The binder covered a patch of complement component C8 gamma chain where a helix, a strand and nearby loops placed acidic side chains around a few hydrophobic ones. It was a nanobody, with three binding loops called CDR1, CDR2 and CDR3. All structures were computed, and the verdicts on binding express predicted interface quality, untested by experiment.

Target: MLPPGTATLLTLLLAAGSLGQKPQRPRRPASPISTIQPKANFDAQQFAGTWLLVAVGSACRFLQEQGHRAEATTLHVAPQGTAMAVSTFRKLDGICWQVRQLYGDTGVLGRFLLQARDARGAVHVVVAETDYQSFAVLYLERAGQLSVKLYARSLPVSDSVLSGFEQRVQEAHLTEDQIFYFPKYGFCEAADQFHVLDEVRR

Starting nanobody: EVQLVESGGGLVQPGGSLRLSCVGSGRTSRIFRTGWYRQAPGQEPEFLARISRRGRIKYADSVKGRFTISRDLAKSTVYLQMDYLKPEDTAVYYCNAKLRGYGEQAWGQGTQVTVSS

Co-folded model of the target and the binder:
């Protein structure tokens, strides 16, 4: 039995946004994420492994109102053909939960699509900046709402990395008040079989 | 390494005003957001107002129009002006600072505000 808030919070942290359903018409102005350049010659093998969530820039109302309750989050990336198998780990009440997702190939290196499992729509993902060894900046978009995430291999991150992230948030038309820094303690990387949410589709 | 000290609380009659101060010391350059919360006995803490490093302000709906947050950067001080006070505003008022780079924060010791009916 899934606790009432677990799936929603985990999905929100992974998917990066609250959503309104808008008419499709005009998806014709290019979506905001289409202007974001992926990392040149993105290499999924070098990107593989463990990343720690440092910060999120998002207009999501849940984060603006409840972001003080955010918990330490680990991302694990495993290349799977031209896709990436991505797991997010977070503790809820002392128990590690895992959400498994597949970042589908789009034909463009560094751009991925997380297929929708419900009416909220697909999530577009761009790995925009990374040195593979210390930090990564990812952009996520659902229903036209763009979010920016900063990940690190280890903590602490340098002031220059933080400043670069903050600049990208500003350039994404998000305000300083919409930046949320995540806890540096409480990471987990393993969940038992009863605490796994499988969002992978065939 | 960031310390916050509140002052300005006290006893006031309904309809009166108080101005709370939150003085920061230590490595205040690490602060990216400062805010005010309150907690009455037996209740959960309530967000009131916050001001970001660049001056963006947010208020809780419950106090909008009556409370005003402001700051003096030269004194490393954030203020909460509270007007038209009501007995239900009686609580301990806390200053909070969110620190850049991690979900770390600093809290002041709190200052009591009592609105006597």
């Amino acid at each position: 039995m899934l606790p009432p808030g677990t799936a929603t919070l985990l999905t929100l942290l992974l998917a990066a946004g609250s959503l309104g359903q808008k008419p499709q018409r005009p998806r014709r102005p290019a979506s905001p994420i289409s202007t974001i350049q992926p990392k040149a010659n993105f290499d999924a093998q070098q990107f593989a492994g463990t990343w720690l969530l440092v910060a999120v820039g998002s207009a999501c109302r849940f984060l603006q109102e409840q972001g003080h309750r955010a918990e330490a989050t680990t991302l694990h990336v495993a290349p799977q053909g031209t896709a990436m198998a991505v797991s997010t780990f977070r503790k809820l009440d002392g128990i590690c939960w895992q959400v498994r997702q597949l970042y589908g190939d789009t034909g463009v290196l560094g751009r991925f699509l997380l297929q929708a499992r419900d009416a909220r729509g697909a999530v577009h993902v761009v790995v925009a900046e990374t040195d593979y060894q210390s930090f990564a900046v990812l952009y996520l978009e659902r229903a036209g709402q763009l979010s920016v995430k900063l990940y690190a291999r280890s903590l602490p991150v340098s002031d220059s990395v933080l400043s670069g992230f903050e600049q990208r948030v500003q350039e994404a038309h998000l305000t300083e008040d919409q930046i949320f820094y995540f806890p540096k303690y409480g990471f987990c990387e393993a969940a038992d079989q009863f605490h796994v949410l499988d969002e992978v589709r065939r | 390494e960031v310390q916050l000290v509140e002052s300005g609380g006290g006893l006031v009659q309904p309809g009166g005003s108080l101005r709370l101060s939150c003085v920061g010391s230590g490595r205040t350059s690490r602060i990216f957001r400062t805010g005010w919360y309150r907690q009455a006995p037996g209740q959960e803490p309530e967000f009131l107002a916050r001001i970001s490093r660049r001056g963006r302000i947010k208020y809780a709906d419950s106090v909008k129009g009556r409370f005003t947050i402001s700051r003096d950067l030269a004194k490393s001080t954030v203020y909460l002006q509270m007007d038209y006070l009501k007995p239900e505003d009686t609580a301990v008022y806390y200053c909070n600072a969110k620190l850049r780079g991690y979900g770390e924060q600093a809290w002041g010791q709190g200052t009591q505000v009592t609105v006597s009916s």

Numbering is sequential along each chain, not by an antibody scheme. Substitutions were always in the binder, and residues numbered above 150 are the target's.

The first variant changed arginine 54 to isoleucine and arginine 100 to leucine. Arg54, in CDR2, had contacted Glu176, while Arg100, in CDR3, had formed salt bridges with Asp159 and Glu166 and touched Leu162, Ser163 and Tyr181. The pair was predicted to diminish binding. No reliable placement emerged, perhaps because an acidic surface had lost positive partners.

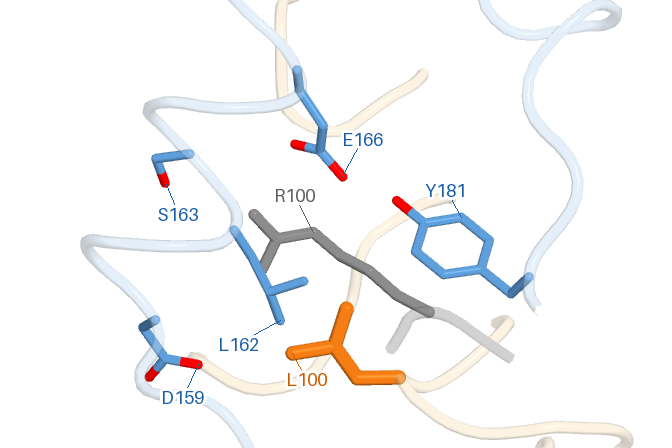
Arginine 100 to leucine near the target's Asp159 and Glu166, with the old side chain gray, the new orange and target residues blue. These views use one predicted model apiece and draw its polar contacts as dashes; the text follows the consensus of the predictions, so the two can differ.

Next came arginine 50 to lysine, arginine 100 to asparagine and glycine 101 to alanine. Arg50 had paired with Asp177, Arg100 with the helix acids, and Gly101 had grazed Leu162, Tyr181 and the target's Val54. Predicted binding diminished. The docking was uncertain, though asparagine could not have kept the salt bridges.

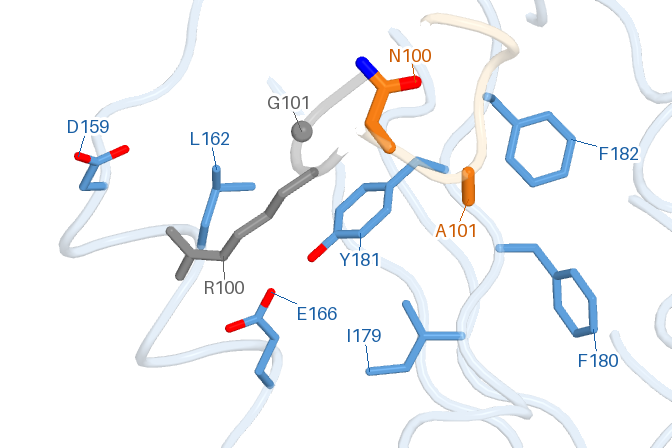
Arginine 100 to asparagine and glycine 101 to alanine, overlaid on the earlier pose near Leu162 and Tyr181.

Arginine 56 to leucine was combined with glycine 103 to serine. Arg56 had rested against Thr175, and Gly103 had made a backbone hydrogen bond with Phe182. This was predicted to boost binding greatly, and both were kept. Leu56 lay against Asp177, while Ser103 retained the bond and added contact with Phe182 and Pro183. A closer fit at either site may have helped.

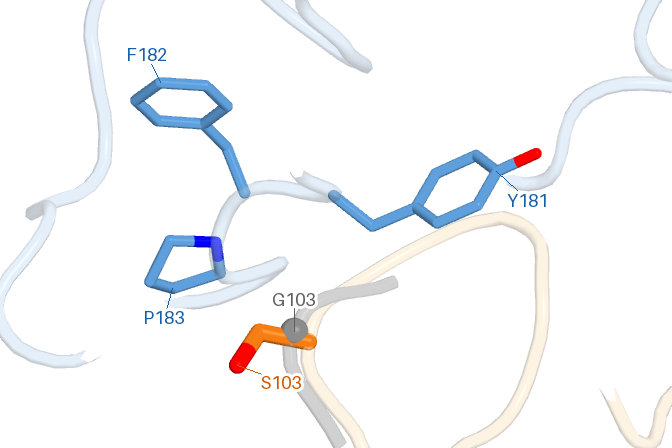
Glycine 103 to serine beside Phe182 and Pro183.

On that design, phenylalanine 32 to valine accompanied arginine 100 to phenylalanine. Phe32, in CDR1, had touched Glu176, Ile179 and Tyr181; Arg100 had held Leu162, Ser163 and Glu166. Modelled binding diminished sharply. No dependable complex formed, plausibly because valine covered less surface and phenylalanine lacked charge.

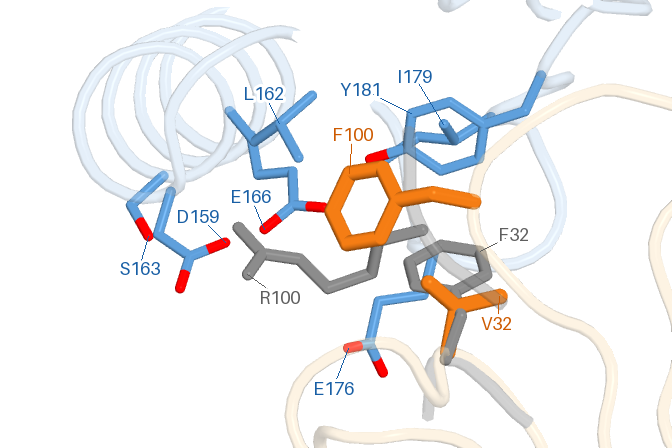
Phenylalanine 32 to valine and arginine 100 to phenylalanine, overlaid on the earlier pose near Glu166 and Tyr181.

Arginine 100 to glycine and glycine 101 to arginine swapped the partner of Glu166 with its neighbour near Tyr181. The swap was predicted to diminish binding greatly. The binder found no convincing position, suggesting that the charge's location mattered.

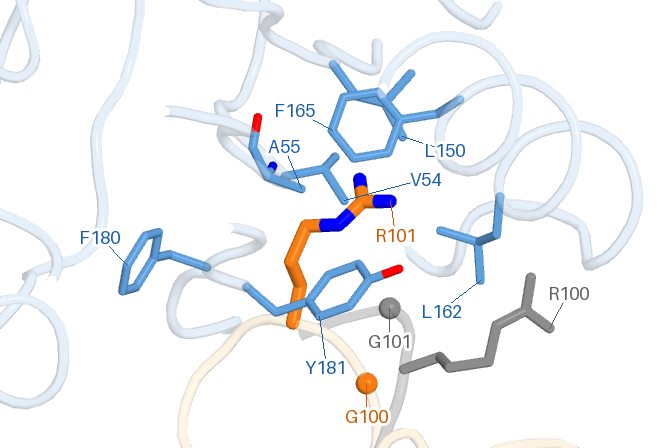
Arginine 100 to glycine and glycine 101 to arginine, overlaid on the earlier pose near Leu162 and Tyr181.

Another variant made phenylalanine 32 to tyrosine, serine 52 to tyrosine and isoleucine 57 to threonine. Phe32 had lain along Ile179 and Tyr181, Ser52 had hydrogen-bonded to Glu176, and Ile57 had no lasting contact. Predicted binding was boosted, making this the best design so far. Tyr32 added a hydrogen bond to the Glu176 backbone, Tyr52 covered Glu176 and Asp177, and Thr57 stayed clear. These gains apparently outweighed the loss of salt bridges from the binder's Arg33 and Arg50 to Asp177.

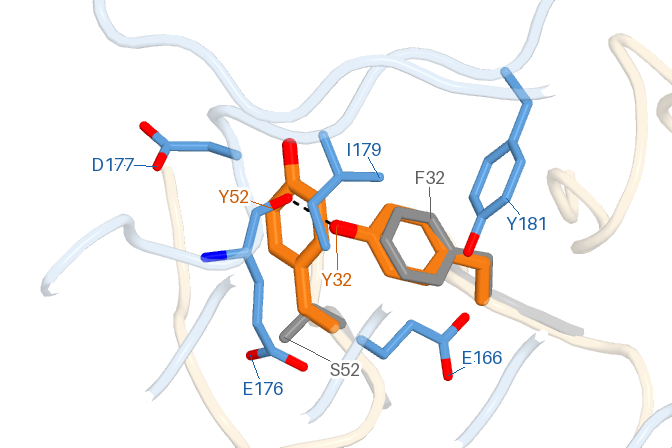
Phenylalanine 32 to tyrosine and serine 52 to tyrosine beside Glu176, Asp177 and Ile179.

Tyrosine 102 to arginine and serine 103 to asparagine altered residues touching Lys184 and Phe182, respectively. The prediction was diminished binding. Asn103 preserved serine's contacts, but Arg102 brought positive charge close to Lys184, a likely source of repulsion.

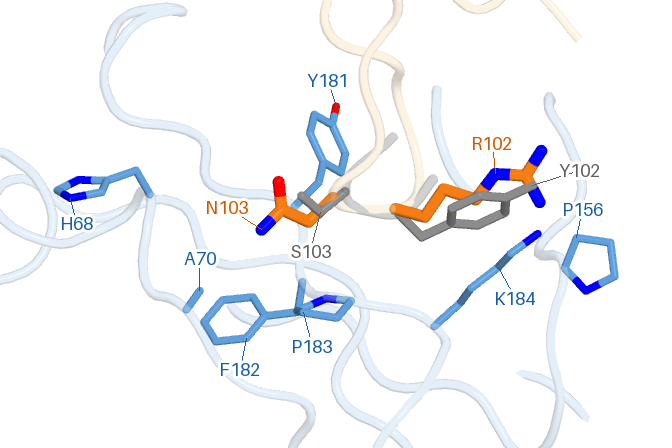
Tyrosine 102 to arginine and serine 103 to asparagine near Phe182 and Lys184.

Lysine 98 to glutamine and glutamine 105 to lysine changed CDR3 residues without steady target contacts. They were predicted to boost binding and were carried forward. Gln98 only brushed Tyr181, and Lys105 remained free. The benefit may have been indirect, since the binder's Arg30 gained a salt bridge with Asp159 and its Glu104 a hydrogen bond to the Lys184 backbone.

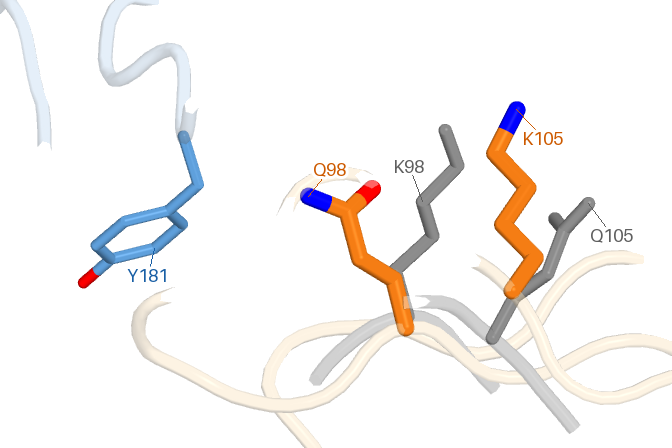
Lysine 98 to glutamine and glutamine 105 to lysine, with the target's Tyr181.

Leucine 56 to isoleucine, beside Asp177, was tried with arginine 100 to lysine, facing the helix. Computed binding diminished. Ile56 still touched Asp177, and Lys100 paired with Glu166 but lost Leu162 and Ser163. Arginine's broad guanidinium group probably offered more than charge.

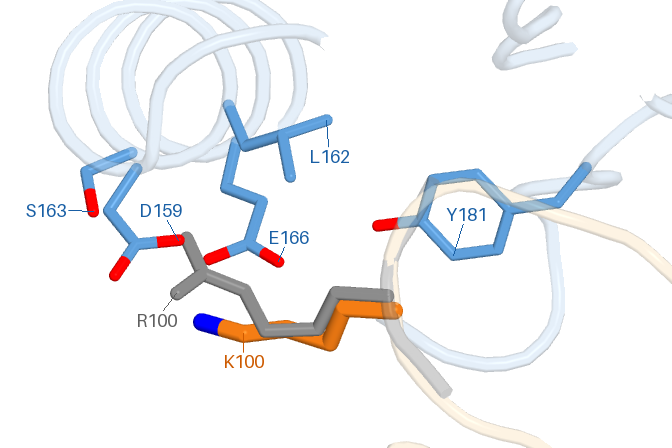
Arginine 100 to lysine near Leu162, Ser163 and Glu166.

Tyrosine 52 to lysine, glycine 101 to tryptophan and tyrosine 102 to leucine followed. Tyr52 had covered Glu176 and Asp177, Gly101 had skimmed Tyr181, and Tyr102 had leaned on Lys184. Together they were predicted to diminish binding severely. The pose was unresolved; tryptophan may have been too bulky for glycine's place.

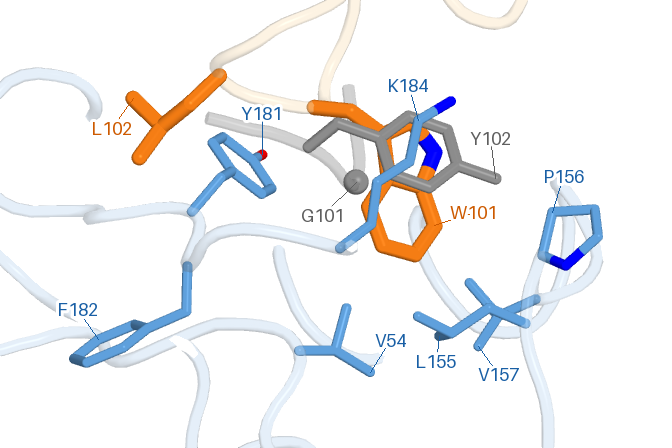
Glycine 101 to tryptophan and tyrosine 102 to leucine near Tyr181 and Lys184.

Arginine 30 to glutamate and arginine 100 to aspartate reversed the charges paired with Asp159 and Glu166. Predicted binding diminished greatly. The binder shifted, leaving Glu30 grazing Lys184 and Asp100 grazing Tyr181, consistent with repulsion from the acidic helix.

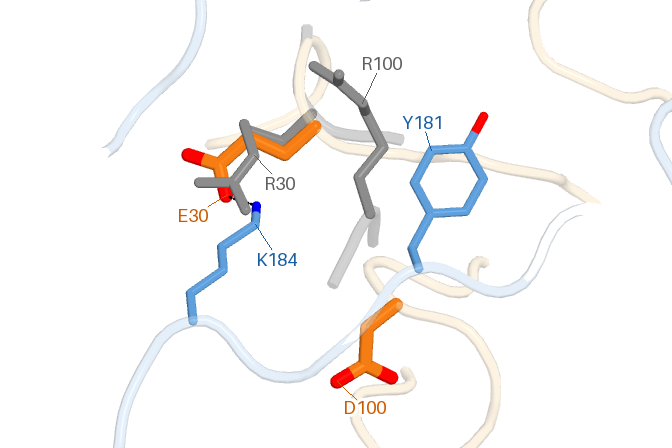
Arginine 30 to glutamate and arginine 100 to aspartate near Tyr181 and Lys184, with the old binder overlaid on the new pose.

Lysine 58 to phenylalanine came with serine 103 to arginine. Lys58 had formed a salt bridge with Asp177, and Ser103 had bonded to Phe182. This variant was expected to diminish binding. Phe58 touched Asp177 without charge pairing, while Arg103 reached the backbone of the target's His68 and Ala70 but lost the Phe182 bond. Either loss could have been responsible.

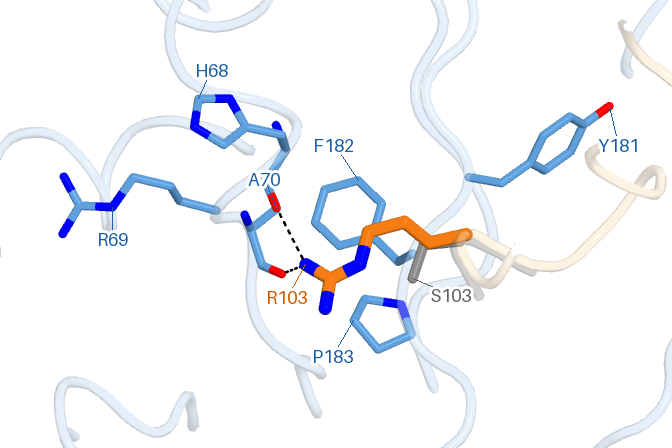
Serine 103 to arginine near the target's His68, Ala70 and Phe182.

Tyrosine 32 to glutamate, glycine 101 to threonine and serine 103 to isoleucine were made together. Tyr32 had bonded to the backbone of Glu176 and Ile179, Gly101 had skimmed Leu162, and Ser103 had bonded to Phe182. Modelled binding diminished steeply. Thr101 pressed on Leu162, but Glu32 and Ile103 kept none of those hydrogen bonds, a probable cost.

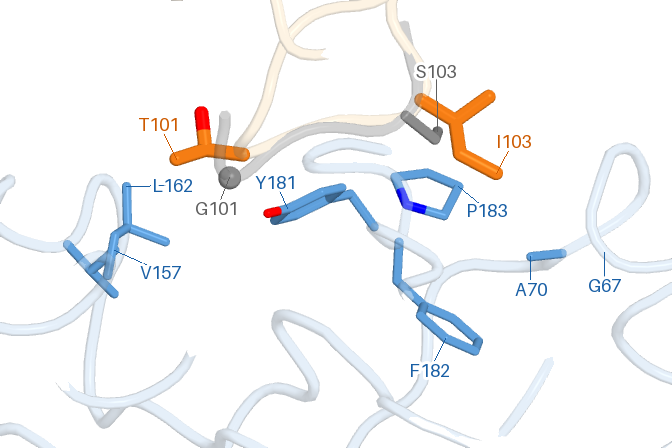
Glycine 101 to threonine and serine 103 to isoleucine near Leu162 and Phe182.

Glycine 101 to glutamate and serine 103 to valine again changed the residues beside Tyr181 and Phe182. The pair was predicted to diminish binding greatly. Glu101 reached Pro156 and Val157, but Val103 touched only Pro183, and the binder's Glu104 left Lys184. The larger side chains may have unseated CDR3.

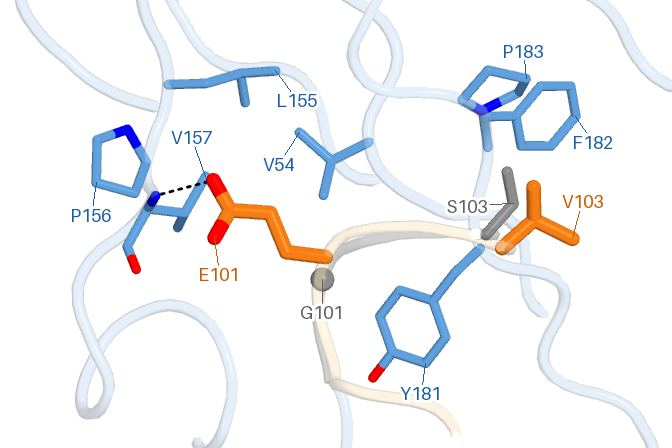
Glycine 101 to glutamate and serine 103 to valine near Val157 and Pro183.

Tyrosine 52 to glycine joined glutamine 98 to glutamate and lysine 105 to glutamate. Of the old residues, only Tyr52 had made firm contact, with Glu176 and Asp177. Predicted binding diminished sharply. Gly52 hardly reached Glu176, and neither glutamate engaged the target. Lost packing and added negative charge were both plausible causes.

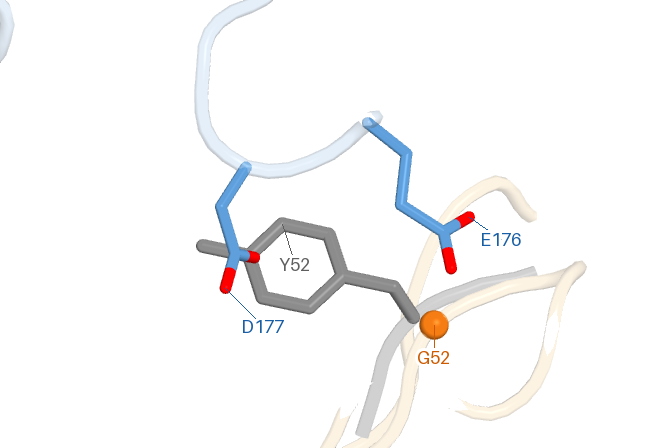
Tyrosine 52 to glycine beside Glu176 and Asp177.

Lysine 58 to phenylalanine returned alongside arginine 100 to glycine, replacing the partners of Asp177 and Glu166. This was predicted to diminish binding greatly. Phe58 stayed against Asp177, while Gly100 scarcely met the helix. The binder's Arg53 picked up Glu166, apparently without compensating.

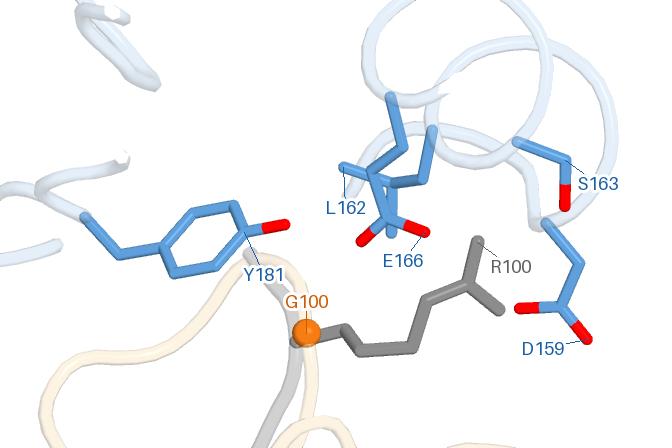
Arginine 100 to glycine near Leu162, Ser163 and Glu166.

Arginine 54 to lysine, leucine 56 to asparagine and glycine 101 to tyrosine formed another variant. Arg54 had engaged Gln170 and Glu176, Leu56 had touched Asp177, and Gly101 had skimmed Tyr181. Computed binding diminished severely. Without a trustworthy pose, contacts could not explain why.

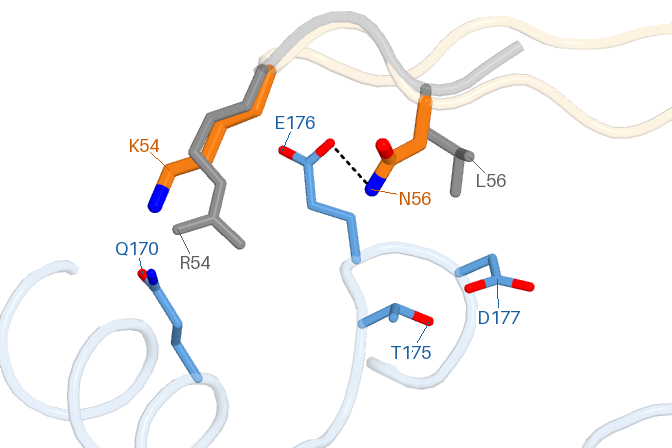
Arginine 54 to lysine and leucine 56 to asparagine near Gln170, Glu176 and Asp177.

Glycine 101 to tyrosine was also combined with arginine 30 to histidine and arginine 54 to glutamine. Gly101 had grazed Leu162, and the arginines had paired with Asp159 and Glu176. Binding was predicted to diminish greatly. Tyr101 contacted Asp159 and Leu162, but both salt bridges vanished, as did Ser103's bond to Phe182, suggesting that the ring displaced the loop.

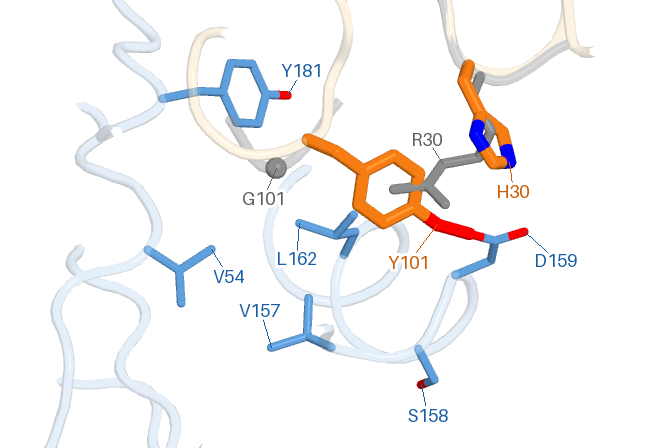
Glycine 101 to tyrosine and arginine 30 to histidine near Asp159 and Leu162.

The best design overall carried Tyr32, Tyr52, Leu56, Thr57, Gln98, Ser103 and Lys105. Its interface was modelled with confidence, and its predicted binding far exceeded that of the starting nanobody.

Final nanobody: EVQLVESGGGLVQPGGSLRLSCVGSGRTSRIYRTGWYRQAPGQEPEFLARIYRRGLTKYADSVKGRFTISRDLAKSTVYLQMDYLKPEDTAVYYCNAQLRGYSEKAWGQGTQVTVSS

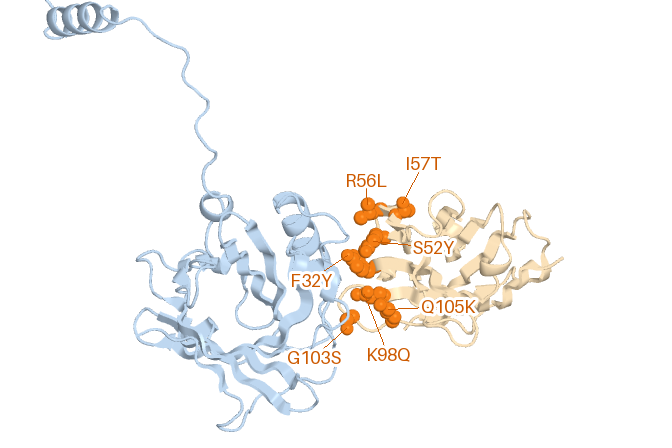
The final complex, with the target pale blue, the binder pale orange and side chains differing from the start as orange spheres.

Substitutions always came in groups, so individual roles remain inferences. The predictions favored positive binder residues opposite the target's acids: Arg100 at Glu166, Arg30 at Asp159, Arg54 at Glu176 and Lys58 at Asp177. Every variant replacing Arg100 fared worse, even with lysine. They also favored tyrosines at 32 and 52 and leucine at 56 to cover the stretch from Glu176 to Tyr181. In CDR3, they favored glycine at 101, tyrosine at 102 against Lys184, and a small serine at 103 with its backbone bonded to Phe182. They argued against enlarging positions 101 or 103 further, setting acids opposite the helix, or placing positive charge beside Lys184.